# Mutating a helical minibinder against YdeE

The binder covered a mixed surface on YdeE, a putative transcriptional regulator from Paenibacillaceae: a loop bearing tryptophan and proline, and nearby helices with hydrophobic patches and acidic side chains.

Target sequence: MLKSEVEIVTRKRMNLVGYSVEASLNDDVEGAIVAGLREKLASRIAEISQRVDRSMMLVQVYPDCDWTPDVTHTHIVAVEVNQHPPAAPEGMIVHIVPEGRFLRFLHQGDEGDIDATHAAINEWLDLNGYTDAREYDIERWEELDRLDKADNVIEIYVPIS

Starting binder, 80 residues: MEEIEEILASFEGEEIRRLLEELRDDVEDYREVWRYLRDTGNLEAIHYYLKDVLGANNREARYFFRRLKYYLSRYFRKYR

In silico complex, binder last:
């Protein structure tokens, strides 16, 4: 019964600390790559100071090509911190998401309305002259430590500026 | 009503959906089902249907497959 609404928001620069990997969607599913990095990040969370909240960010950066589930892209599994740290913990990286405007919507569980929301996003982008050359999107998972996806509130952010 | 089930039903998805129902109690990890769909060419066929029949762009195709991953992971309850 849940419905998500598309909202335009401005977000300040986001400083993310976590892991980055190059993989296709098929690679990720086969190897549980993102899930494994999430667990690893959670096990090392005490090494990261100044988290803004308990959420996890999944940033997916896509190459400029026709997409298939075998196309390799960047997966960043990270948490947001208040200030750019001088260095990330060993084996981790710092990723900066620039300040900008985003389309924001909820993506939760098995709600059928999430597909209608995605269609509305595409229509909005087309009407406003944006191309589908958007190079990344962000999933914000409400809590890093919550392993069952069904219990998470998940927000999706699509950059528009 | 889920768009994933509608697409699966309109392509060859009724057979896939019935397969999922038959496997629900026997398969604990959805990754086994994903691998099966990949190895039998079904993921490629779904992608073709999205792009060439439904006219999906890259973002729509990516989101559908992301939702398919999520749907399967909930359907097969090993990691709920």
């Amino acid at each position: 019964m849940l419905k998500s609404e598309v909202e335009i928001v401005t977000r300040k620069r986001m400083n993310l600390v976590g892991y980055s990997v190059e993989a296709s969607l098929n690679d990720d599913v086969e190897g549980a790559i993102v899930a494994g990095l999430r667990e690893k990040l959670a096990s090392r969370i005490a090494e990261i100071s100044q988290r803004v909240d308990r959420s996890m960010m999944l940033v997916q950066v896509y190459p400029d090509c026709d997409w298939t589930p075998d196309v390799t892209h960047t997966h960043i599994v990270a948490v947001e911190v208040n200030q750019h740290p001088p260095a990330a913990p060993e084996g981790m990286i710092v990723h900066i998401v620039p300040e900008g405007r985003f389309l924001r919507f909820l993506h939760q569980g098995d709600e059928g309305d999430i597909d209608a929301t995605h269609a509305a996003i595409n229509e909005w982008l087309d009407l406003n002259g944006y191309t589908d050359a958007r190079e990344y999107d962000i999933e914000r998972w409400e809590e890093l430590d919550r392993l069952d996806k069904a219990d998470n509130v998940i927000e999706i952010y699509v950059p528009i500026s | 009503m889920e768009e994933i089930e509608e697409i699966l039903a309109s392509f060859e998805g009724e057979e896939i959906r019935r397969l999922l129902e038959e496997l629900r109690d026997d398969v604990e990890d959805y990754r086994e089902v994903w691998r099966y769909l990949r190895d039998t060419g079904n993921l490629e066929a779904i992608h073709y249907y999205l792009k060439d029949v439904l006219g999906a762009n890259n973002r729509e195709a990516r989101y559908f497959f992301r939702r398919l991953k999520y749907y399967l992971s909930r359907y097969f309850r090993k990691y709920r």

All structures and effects described here were predicted by computation, and none was tested experimentally. Each mutant was made from the working design, the best so far, and compared with it. Residues belong to the binder unless labelled as the target's.

## R38Q and Y63N

R38, in helix 3, formed a salt bridge with target E30, while Y63, in helix 5, lay against target H118 and I156. Predicted binding was impaired, and the mutant was dropped. The binder shifted, Q38 lacked the bridge, and N63 hydrogen-bonded to target N122. That bond probably could not repay the lost charge and aromatic packing.

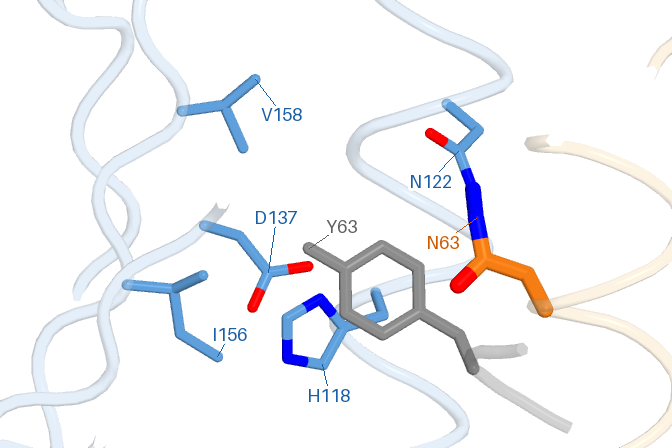
Y63N near target H118, N122 and I156, with the old side chain gray, the new one orange and target residues blue. The close-ups each come from a single predicted structure, whose polar contacts are dashed; some don't hold up in repeat predictions, and the text doesn't count them.

## E3L and R31Y

E3, in helix 1, grazed target D115, and R31, in helix 3, touched target V29. The modelled grip loosened greatly, so neither mutation was kept. L3 made no lasting contact, Y31 still met target V29, and R35 lost its salt bridge to target E30. These changes did not readily explain so large an effect.

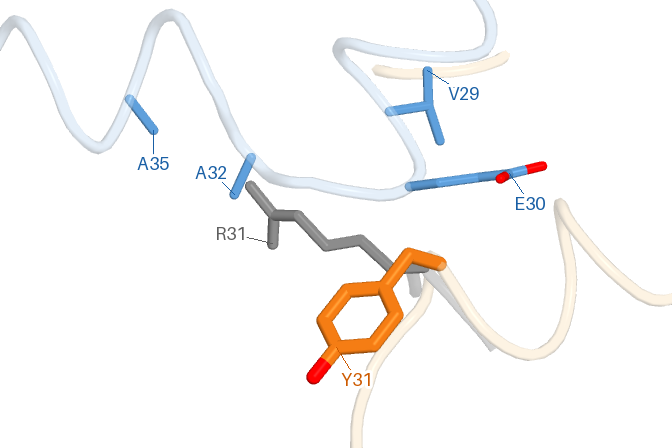
R31Y near target V29, E30 and A32.

## I7F and R35K

I7, in helix 1, had no regular target partner, whereas R35, in helix 3, paired with target E30. Following these mutations, the complex was predicted to be more stable, and this became the working design.

F7 stayed off the interface, and K35 touched target E30 without a salt bridge. New bridges joined R38 to target D70 and R59 to target D132, while K69 lost one to target D28. Rearranged charge pairs or better packing within the binder may have helped, but neither mutation was tested alone.

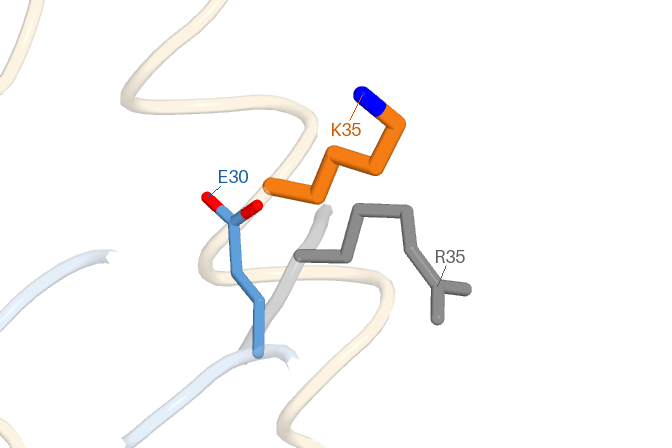
R35K beside target E30.

## H47S, N58V and R59S

H47, in helix 4, and N58, in helix 5, both hydrogen-bonded to the backbone of target W67. R59 paired with target D132. Computed binding was severely impaired, and the working design stood. S47 only brushed the target loop, V58 kept packing but no hydrogen bonds, and S59 bonded to target D132 without a charge pair. Losing the backbone bonds, which demand precise geometry, plausibly weakened the hold on the loop.

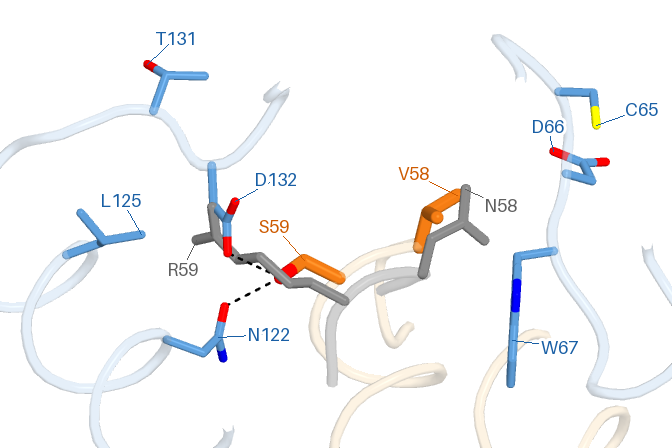
R59S and N58V with target C65, W67, N122 and D132.

## K35R, L43R and R66K

K35 touched target E30, and L43, in helix 4, skimmed target N26. R66, in helix 5, bridged target D115 and E139. The predicted grip loosened sharply, and the mutant was rejected. No reliable binding arrangement emerged. K35R merely restored the starting residue, so likelier causes were the new charge at 43 or lysine's poorer ability to span two carboxylates.

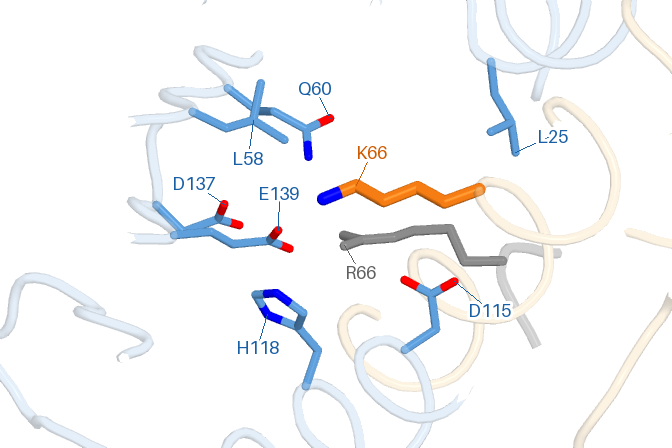
R66K, overlaid on the earlier pose, with target L25, D115 and E139.

## Y30V and R38N

In helix 3, Y30 rested on target V29, and R38 formed salt bridges with target D27, E30 and D70. The modelled complex became much less stable, and both mutations were discarded. The binder moved, and neither new residue held a contact. Short, neutral asparagine probably could not replace an arginine that reached into an acidic cluster.

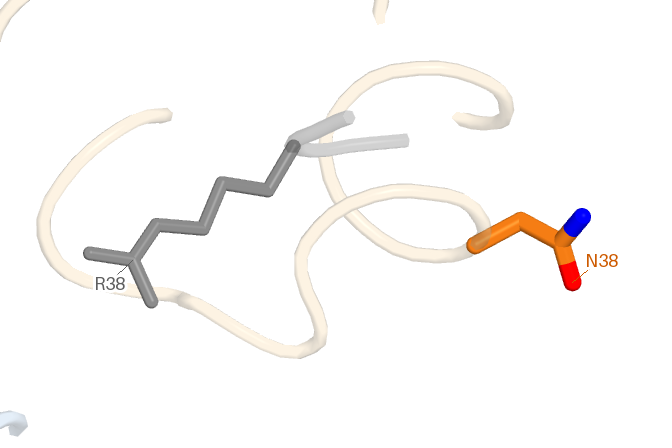
R38N, with the old binder overlaid on the new pose.

## R62Y and R67W

In helix 5, R62 lay against target Y62 and W67, and R67 against target D115 and A116. Binding was predicted to suffer, so the working design was retained. The new tyrosine added contacts with target L25, Q60 and H73, and the tryptophan touched target D115. However, the binder shifted, perhaps to accommodate the bulkier rings.

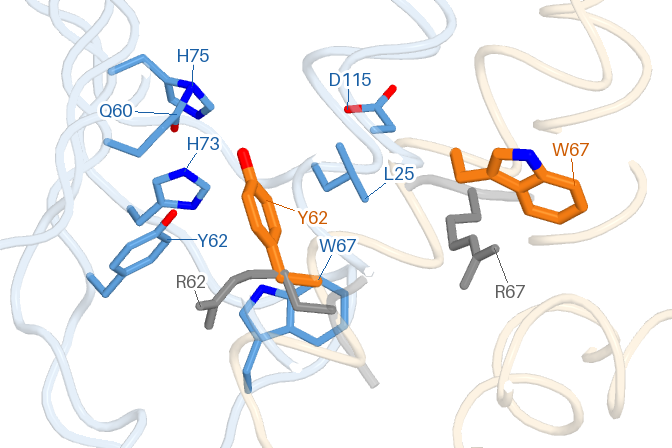
R62Y and R67W with target Q60, Y62, W67 and D115.

## A61G and R74M

Also in helix 5, A61 sat against target W67, and R74 just reached target D110. The computed grip slackened greatly, and the mutant was set aside. It could not be placed reliably on the target. Glycine may have removed useful packing and destabilized the helix, although the lost charge at 74 could also have mattered.

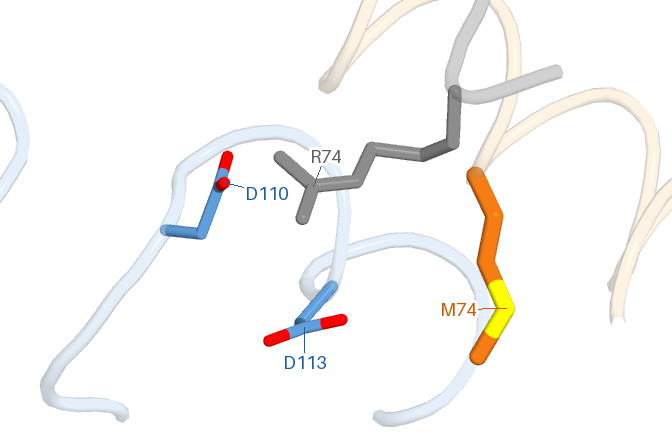
R74M, overlaid on the earlier pose, near target D110 and D113.

## Y30L and F65I

Y30 touched target V29, while F65, in helix 5, covered target W67 and P69. With these mutations, the predicted complex was far less stable, and neither was adopted. The new contacts were uncertain. Branched isoleucine may have fitted tryptophan and proline less well than a flat ring did.

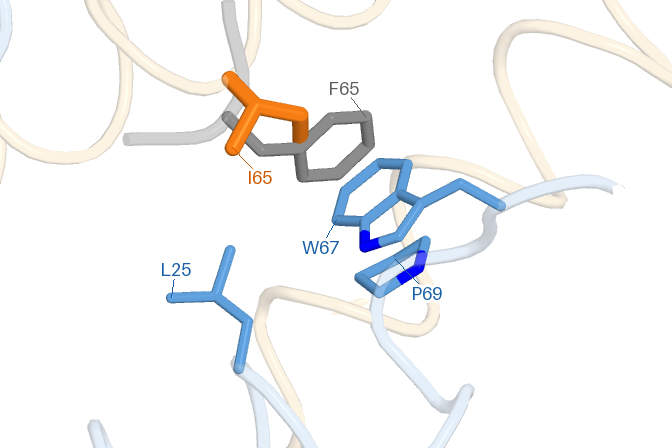
F65I, overlaid on the earlier pose, with target L25, W67 and P69.

## N58D, R59K and Y63R

N58 bonded to the backbone of target C65 and W67, R59 paired with target D132, and Y63 contacted target H118, A119 and N122. Modelled binding was impaired, and the mutant was dropped. D58 sat near the like charge of target D66, K59 made no salt bridge, and R63 touched only target A119. Repulsion and reduced packing were plausible causes.

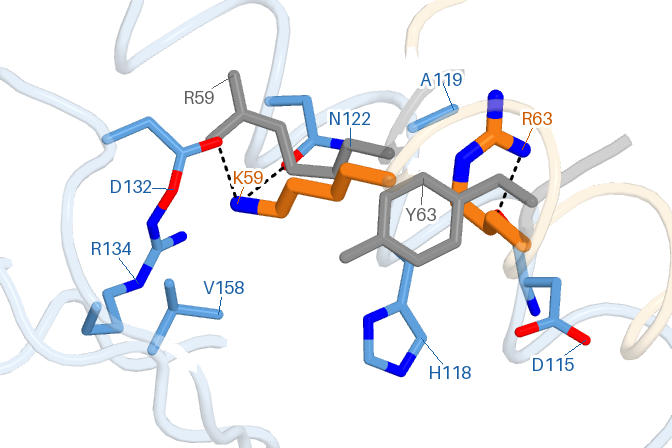
R59K and Y63R with target H118, A119, N122 and D132.

## R38E and H47W

R38 engaged the target's acidic cluster, and H47 lay along target W67, T68 and P69. The grip was predicted to loosen markedly, leaving the working design unchanged. In a shifted pose, W47 preserved the backbone hydrogen bond but lost target P69, while E38 faced target D70. The charge reversal probably contributed, though tryptophan's bulk could not be excluded.

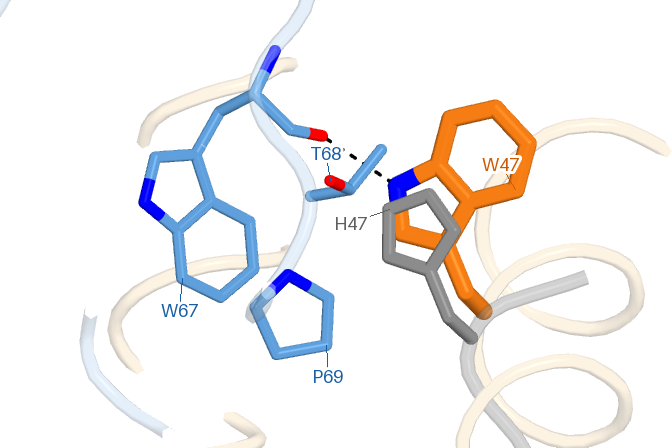
H47W beside target W67, T68 and P69.

## R59M and A61G

R59 bonded to target N122 and D132, and A61 touched target W67. The computed complex was much less stable, and the mutant was discarded. No dependable pose was found. This second setback involving G61 suggested that alanine mattered, although methionine also lacked arginine's polar group.

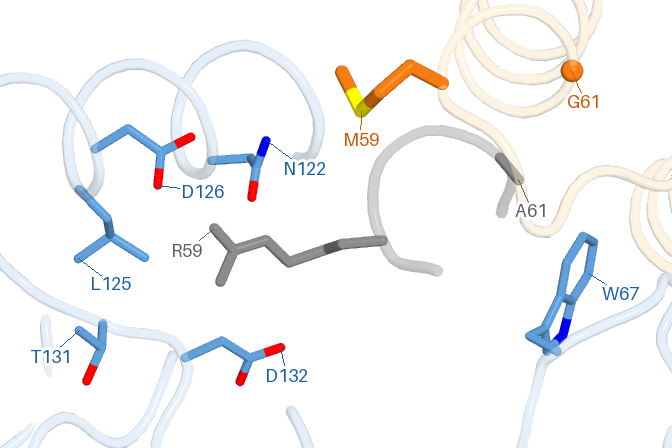
R59M and A61G, overlaid on the earlier pose, with target W67, N122 and D132.

## F65Y and R66E

F65 lay on target W67 and P69, and R66 paired with target D115 and E139. Predicted binding was greatly impaired, so neither mutation was carried forward. The binder's placement was unresolved. Glutamate would likely repel both target acids, and tyrosine's hydroxyl might be costly to bury.

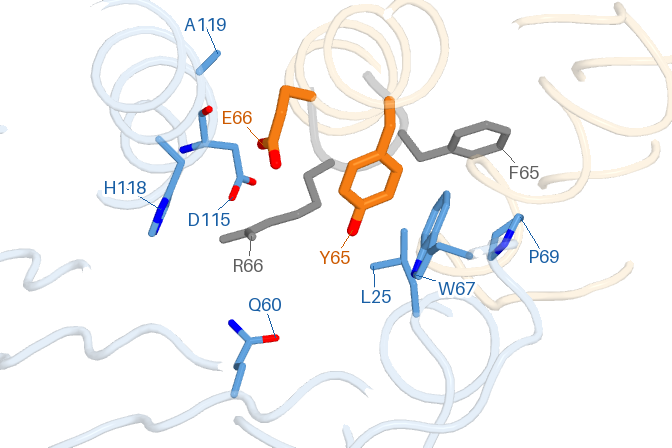
R66E and F65Y, overlaid on the earlier pose, with target W67, P69 and D115.

## Y30H, R62M and Y63F

Y30 touched target V29, R62 met target Y62 and W67, and Y63 contacted target H118, A119 and N122. The predicted grip tightened, and this mutant became the working design.

H30 made no steady contact, M62 kept both aromatic partners, and F63 retained target H118 and A119. N57 gained a hydrogen bond to target D132 as R59 lost its salt bridge there. Methionine and phenylalanine may have preserved packing while burying fewer polar groups, but the individual contributions were not separated.

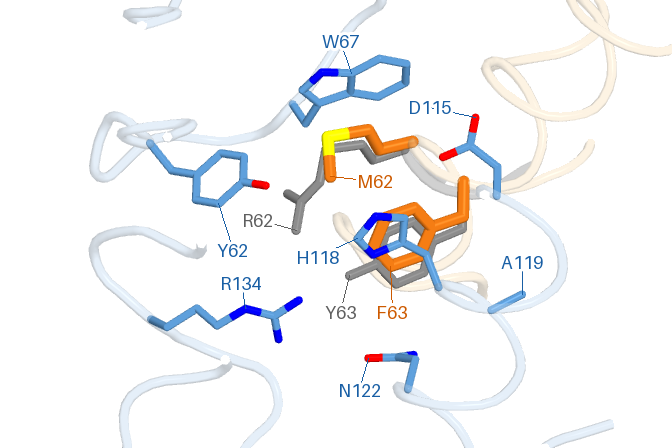
Y63F and R62M with target Y62, W67, H118 and A119.

## E12G, Y36A and T40Q

E12, in helix 2, and Y36 and T40, in helix 3, had no lasting partners on the target. Following these mutations, the complex was predicted to be far less stable, and the working design stood. The mutant could not be positioned reliably, so contacts offered no explanation. Glycine in a helix and the loss of a large ring may have unsettled the binder's own fold.

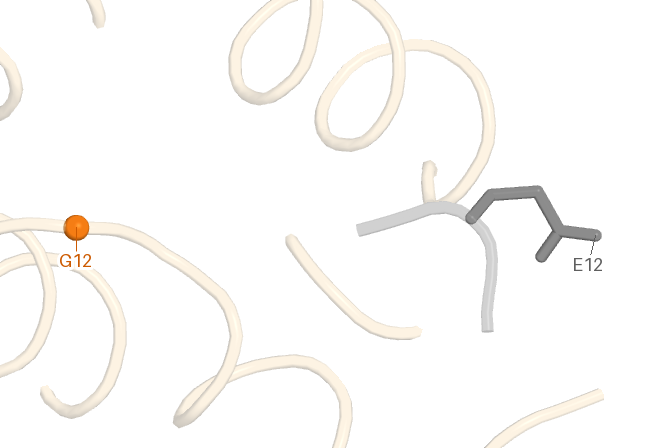
E12G, overlaid on the earlier pose.

## The resulting design

The best design carried I7F, Y30H, R35K, R62M and Y63F. It was predicted to bind far better than the starting binder, with a confidently modelled interface.

Final sequence: MEEIEEFLASFEGEEIRRLLEELRDDVEDHREVWKYLRDTGNLEAIHYYLKDVLGANNREAMFFFRRLKYYLSRYFRKYR

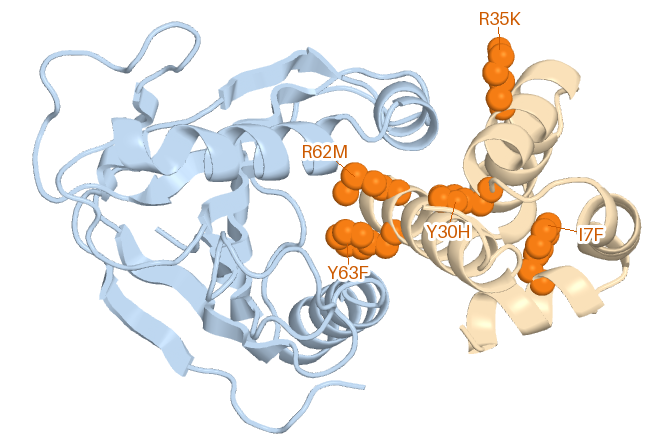
The final complex, with the target pale blue, the binder pale orange and the mutated side chains as orange spheres.

## What the predictions favored

Because mutations came in groups, the preferences at single positions remained inferences. Around target W67, the predictions favored backbone hydrogen bonds from H47 and N58, with packing from small A61, flexible M62 and aromatic F65. They also favored a ring at 63 against target H118 and A119. W34, never mutated, covered target L25 and V29, whereas contact from position 30 appeared dispensable.

At the acidic patches, the predictions favored arginine: R38 for target E30 and D70, and R66 for target D115 and E139. They argued against acids at 38, 58 or 66, shorter neutral residues at 38, glycine at helical positions 12 and 61, and bulky rings introduced together at 62 and 67.